# Shaping a minibinder for the cad operon activator

The starting design was a 63-residue minibinder that rested two helices against its target, the transcriptional activator of the cad operon from Vibrio ishigakensis.

Target sequence: MKNQKVQFRIDEWLFVPYEDKFILHGETIVIDNRLSKLFHFLCENPDIVFSRDELINEVWNGSILSDQVITQAIFELRKILKQHGNHPYGYIVTVPKRGYKLDATVERIIEPAKGLLRVSSKKKSSSNC

Starting binder: NKEKELEYLYAELKFLRESFDYFKYQYKKNGGKTMSKAEFEKIKAEFIEEIDELEKEISELLQ

A model of the two together, with the target as the first chain:
Amino acid sequence: MKNQKVQFRIDEWLFVPYEDKFILHGETIVIDNRLSKLFHFLCENPDIVFSRDELINEVWNGSILSDQVITQAIFELRKILKQHGNHPYGYIVTVPKRGYKLDATVERIIEPAKGLLRVSSKKKSSSNC
Amino acid sequence: NKEKELEYLYAELKFLRESFDYFKYQYKKNGGKTMSKAEFEKIKAEFIEEIDELEKEISELLQ
């Protein structure tokens, strides 16, 4: 019923998970849905460490994936972030014996439902007492 | 097979080394305020151990 579409701002990036894309400096970068789902989960949980098994369960509903597939997904996502961002270590860091976390300040933006009509001026001069 | 598996292991090793560098950088930047020296040395040892284990795994595949 109410479908609020979330976006995330990380540094100069705007991540739009429901469209599988990043926006940076007016440029749109489309990514694989698999990577988009992973990054969306990490953006909802910044600075929290997740094991490979936890990521499989939370992001892909316990689908049968090997540790190599998860490692590849993290590597590909980190490569994209490093190529287009300025984080010296690619935003996603490994915590030994435990897993991975997103090391970034993340601003969660909820996009309100869009109106049907073209905007008319809503700026009415009214004096409030 | 073997070449693809090595590719994954080298990527993980690179990832682990970069994370270790960042961990050390953060500790120096924060002056130990967020973590005791004992905690830092423990996690540092864990990084070194995992790097060594991964390097051994790669070496065994190259044989």

The binder's first helix ran from the target's helical Gln68 and Phe75, past Arg78 and Lys82, to Tyr89, Thr94 and Asp103. Its second helix lay against the target loop bearing Pro96 and Lys97. Every structure and every verdict on binding here was computed rather than measured. Each variant was made from the best design so far, called the parent.

## 1. E50L

The binder's Glu50, in the second helix, lay against target Pro96 and Lys97 and hydrogen-bonded to the Lys97 backbone. With E50L, the binder was predicted to bind less avidly. No reliable placement emerged, perhaps because a leucine side chain cannot form that bond.

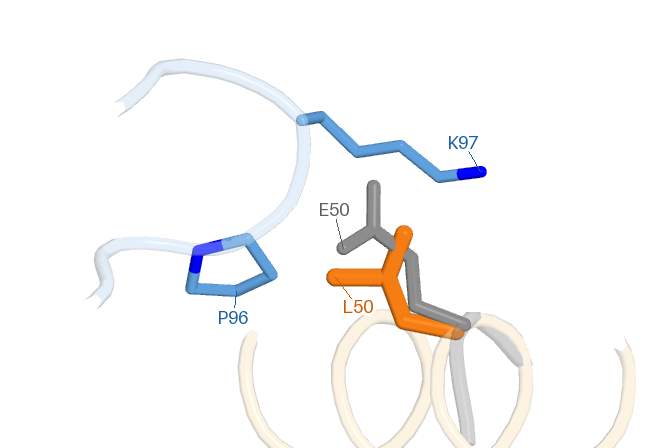
E50L laid onto the parent's pose near target Pro96 and Lys97, with the old side chain gray, the new one orange and target residues blue. The close-ups each come from a single predicted structure, whose polar contacts are dashed; some don't hold up in repeat predictions, and the text doesn't count them.

## 2. E5D

Glu5, early in the binder's first helix, only grazed target Gln68. Predicted binding under E5D was essentially preserved. The shorter aspartate hydrogen-bonded to Gln68, but this peripheral contact apparently added little, and the change was not kept.

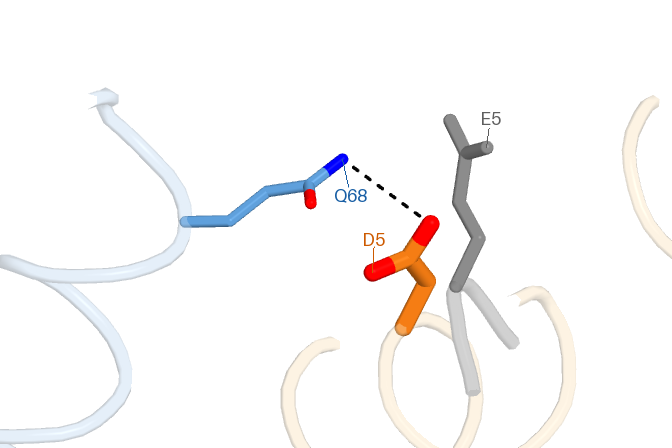
E5D beside target Gln68.

## 3. S19V

The S19V variant replaced a first-helix serine that touched target Val93 and Thr94 and hydrogen-bonded to the Thr94 backbone. It was modelled as the weaker binder. Its position on the target was uncertain; valine lacks the hydroxyl and branches near the backbone, and either could have hurt.

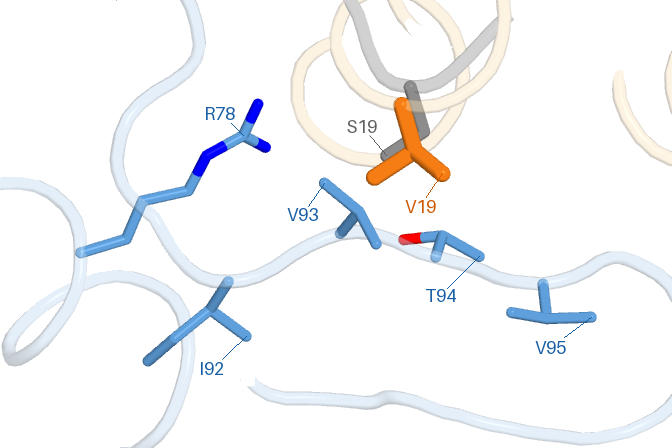
S19V laid onto the parent's pose, with target Arg78 and Ile92 through Val95.

## 4. E5P and E50K

These changes replaced the binder's Glu5, which brushed target Gln68, and Glu50, which met target Pro96 and Lys97. Should the binder carry both, its affinity was expected to fall. No dependable complex was found. Proline may have disturbed the first helix, or the new lysine may have repelled target Lys97, but the effects could not be separated.

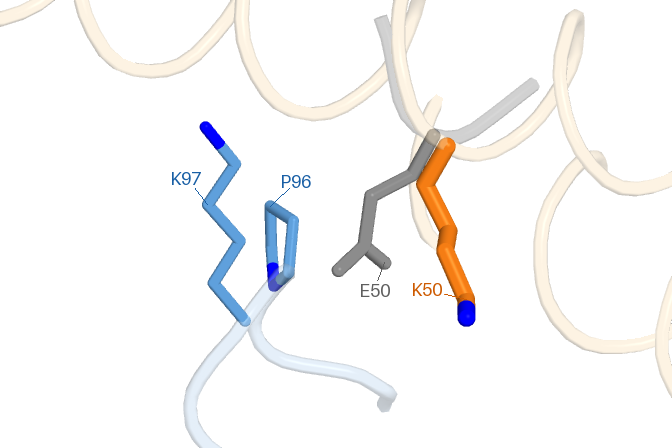
E50K beside target Pro96 and Lys97.

## 5. E18L

The binder's Glu18, in the first helix, formed salt bridges with target Arg78 and Lys82 and leaned on Tyr89. Versus the parent, the E18L variant was predicted to be the stronger binder, and it became the new parent.

Leucine gave up both bridges and only skimmed target Pro88 and Tyr89. Binder Tyr8 traded target Gln68 for Phe75, while binder Glu12 lost its contact with target Thr71 and its hydrogen bond to Tyr100. A nonpolar side chain may suit the neighboring proline and tyrosine rings, though the contacts alone did not explain the gain.

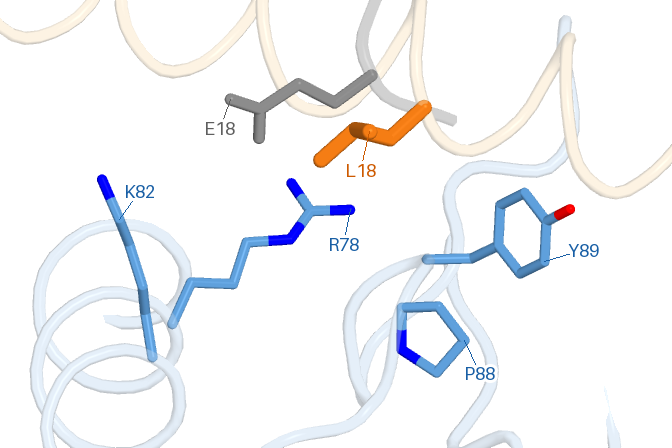
E18L among target Arg78, Lys82, Pro88 and Tyr89.

## 6. S19A

In this parent, Ser19 still touched target Val93 and bonded to the Thr94 backbone. With S19A, the binder was expected to hold the target less avidly. Alanine made only faint contact with target Tyr89 and Thr94, and, among other shifts, binder Tyr22 lost its hydrogen bond to target Asp103. Since alanine adds no bulk, the missing hydroxyl was the likely cause.

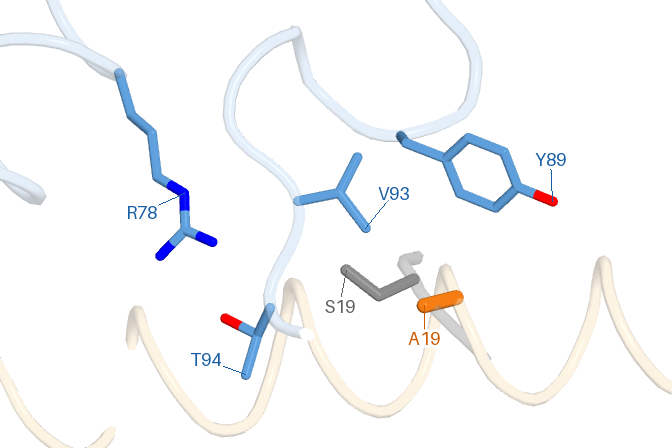
S19A with target Arg78, Tyr89, Val93 and Thr94.

## 7. Y22Q

Tyr22, in the binder's first helix, rested on target Tyr89, Val93 and Asp103 and hydrogen-bonded to the last. Computed binding under Y22Q was impaired. Glutamine kept the bond and the Tyr89 contact but no longer reached Val93, suggesting that the ring's broader packing had been useful.

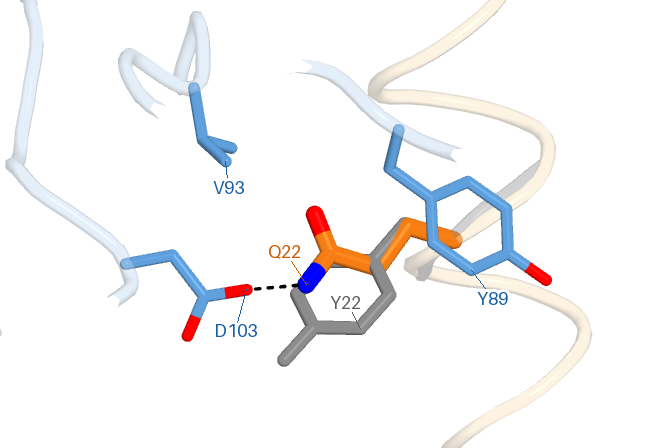
Y22Q with target Tyr89, Val93 and Asp103.

## 8. L18N

The L18N variant altered the parent's leucine that lightly touched target Pro88 and Tyr89. It was by far the weaker binder in the prediction and could not be placed with confidence. Asparagine is polar and a poor helix former, so it may have cost both nonpolar contact and helical stability.

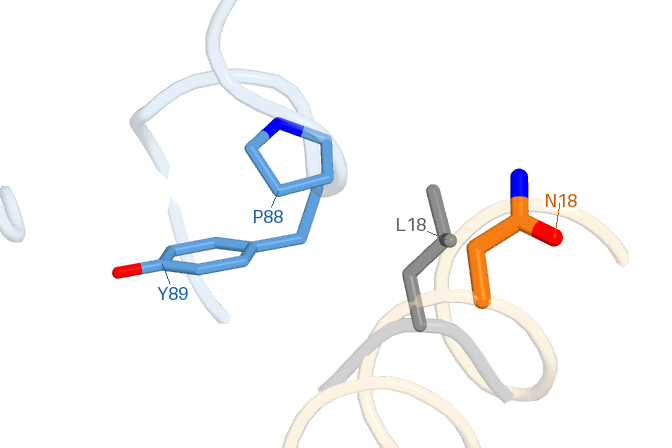
L18N beside target Pro88 and Tyr89.

## 9. A11W and S19Q

In the binder's first helix, Ala11 sat against target Phe75, and Ser19 against target Val93 and Thr94. Were the binder to carry A11W and S19Q, its affinity was predicted to drop.

Tryptophan stayed on Phe75, while glutamine retained the Thr94 backbone bond and added hydrogen bonds to target Arg78 and Thr94. However, binder Tyr22 let go of target Val93 and Asp103. Added bulk may have dislodged it, though neither change was tested alone.

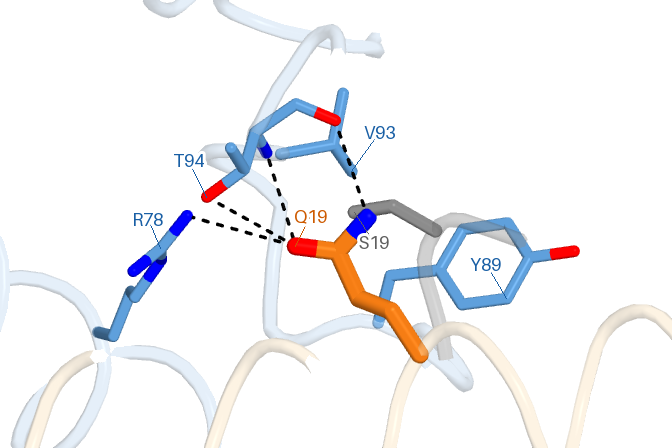
S19Q with target Arg78, Tyr89, Val93 and Thr94.

## 10. Y22L

This change put leucine in place of the binder tyrosine spanning target Tyr89, Val93 and Asp103. Versus the parent, the Y22L variant was computed to be a much weaker binder. It had no trustworthy bound arrangement, plausibly because leucine offered the Asp103 carboxylate no hydrogen-bond donor.

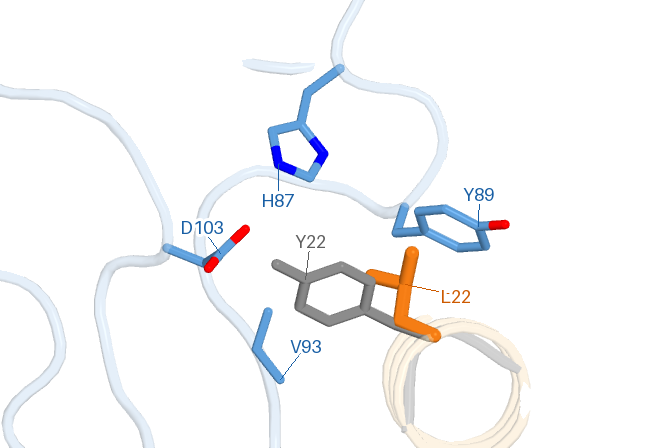
Y22L laid onto the parent's pose, with target His87, Tyr89, Val93 and Asp103.

## 11. Y22F and F47L

The binder's Tyr22 bonded to target Asp103, while its second-helix Phe47 lay on target Pro96. With Y22F and F47L, the binder was predicted to bind far less avidly. Its contacts could not be established. Losing the tyrosine hydroxyl fitted the idea that Asp103 needs a partner, but losing the ring against Pro96 may also have mattered.

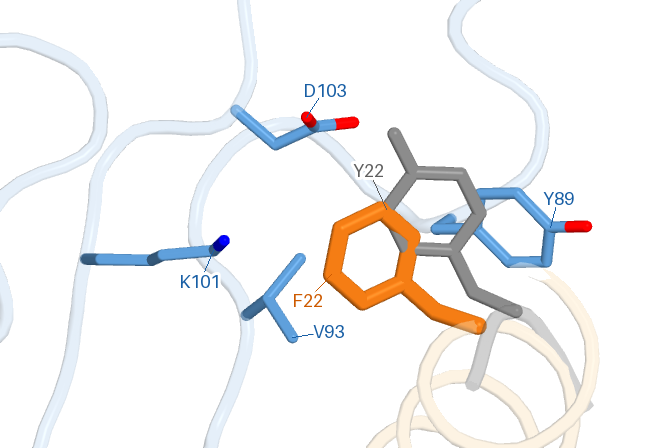
Y22F with target Tyr89, Val93, Lys101 and Asp103.

## 12. Y22R

Here arginine replaced the binder's Tyr22, the neighbor of target Tyr89, Val93 and Asp103. Modelled binding under Y22R was greatly improved, and this variant became the parent.

Arginine kept those neighbors and formed a salt bridge with Asp103, despite the positive charge of target Lys101 nearby. Binder Glu12 also regained its hydrogen bond to target Tyr100. Arginine probably combined the reach that glutamine lacked with the donor that leucine and phenylalanine lacked, and added a complementary charge.

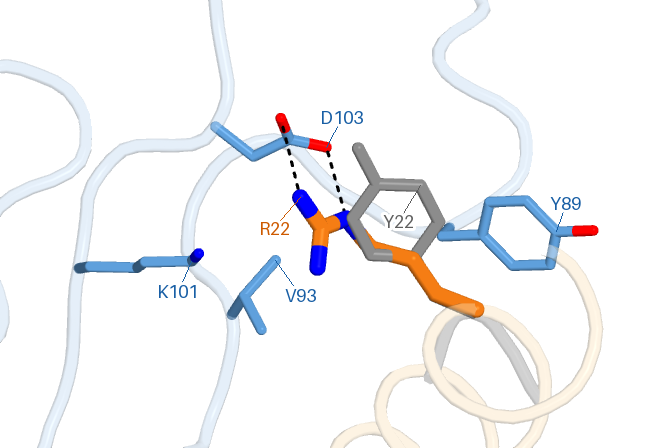
Y22R with target Tyr89, Val93, Lys101 and Asp103.

## 13. F15Y and E46D

This variant altered the binder's first-helix Phe15, which lay against target Arg78, and second-helix Glu46, which touched target Pro96 and Lys97 and formed a salt bridge with Arg98. It was the stronger predicted binder, and both changes were carried forward.

Binder Tyr15 remained on Arg78, and binder Asp46 remained on the loop without the salt bridge. These contacts did not explain the improvement, and neither change could be credited alone.

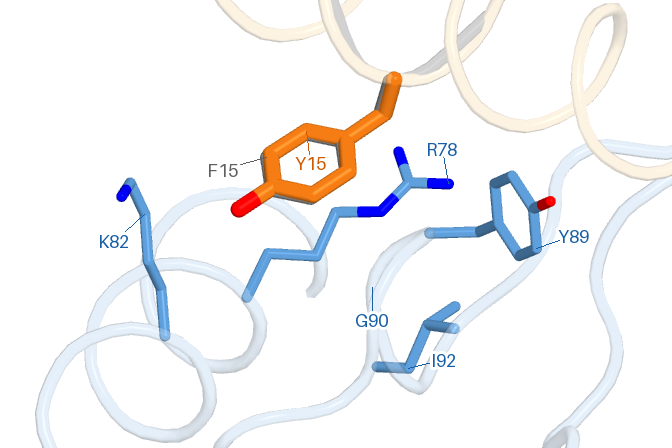
F15Y with target Arg78, Lys82, Tyr89, Gly90 and Ile92.

## 14. Y25D and F47Q

The binder's first-helix Tyr25 just reached target Tyr89, and its Phe47 covered target Pro96. Should the binder carry Y25D and F47Q, its affinity was expected to fall sharply. No convincing docked position emerged. Aromatic rings stack well on proline, so removing Phe47 was again a plausible cause, though again it was not isolated.

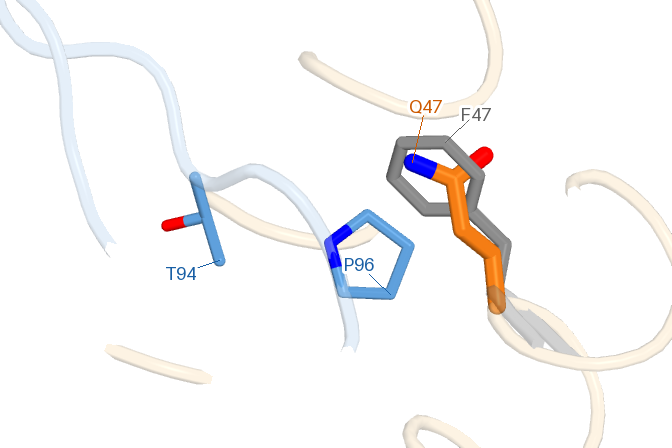
F47Q laid onto the parent's pose, with target Thr94 and Pro96.

## 15. K4I and L18D

In the parent's first helix, Lys4 had no consistent target contact, while Leu18 now sat against target Tyr89. Versus the parent, the variant with K4I and L18D was predicted to be much the weaker binder.

Neither new residue steadily engaged the target, and the binder shifted, its Glu7 leaving target Phe75 and its Tyr15 reaching target Thr94. By analogy with L18N, the short, polar aspartate was the likelier cause, although K4I could have contributed.

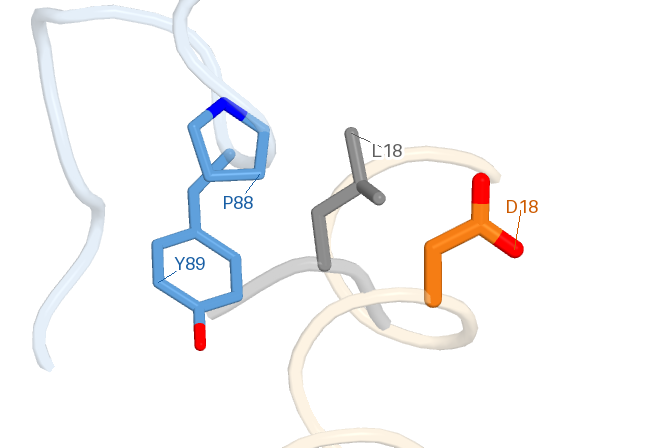
L18D beside target Pro88 and Tyr89.

## 16. D46V

The binder's Asp46 lay against target Pro96 and Lys97. With D46V, the binder was computed to bind far less avidly. Valine touched the same residues, but binder Glu49 lost its salt bridge to Lys97, and binder Glu50 exchanged its bond to the Lys97 backbone for a salt bridge. The branched, nonpolar side chain may have upset this polar network.

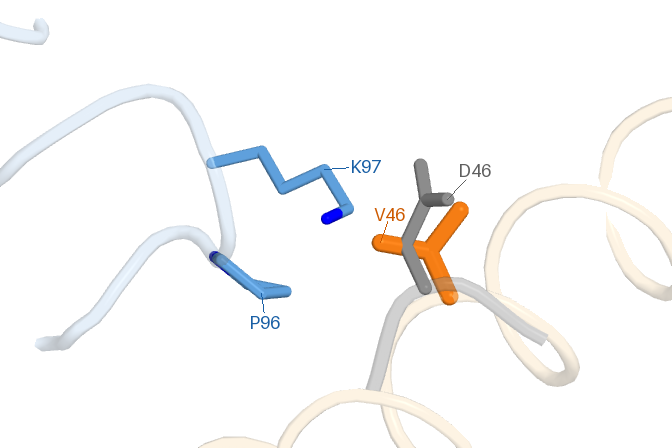
D46V beside target Pro96 and Lys97.

## What the target wants from a binder

The best design carried F15Y, E18L, Y22R and E46D. It was predicted to bind far better than the start, with a confidently modelled interface.

Final binder: NKEKELEYLYAELKYLRLSFDRFKYQYKKNGGKTMSKAEFEKIKADFIEEIDELEKEISELLQ

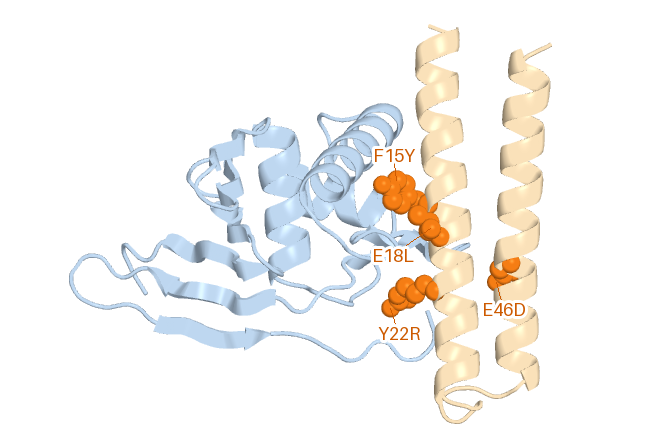
The whole final complex, with the target pale blue, the binder pale orange and side chains that differ from the start as orange spheres.

Along the binder's first helix, the predictions favored a long, positive side chain at position 22 to pair with target Asp103, a small hydroxyl-bearing serine at 19 for the target's Thr94 backbone, and a nonpolar leucine at 18 beside target Tyr89. The best design also held aromatic rings at binder positions 8 and 15, against target Phe75 and Arg78, though the need for rings there went untested.

On the binder's second helix, the predictions favored acids at 46 and 50 against the target's Pro96 and Lys97 and, less certainly, phenylalanine at 47. They disfavored short polar residues at 18, any tested replacement of Ser19, side chains without a hydrogen-bond donor at 22, and aliphatic residues at 46 or 50.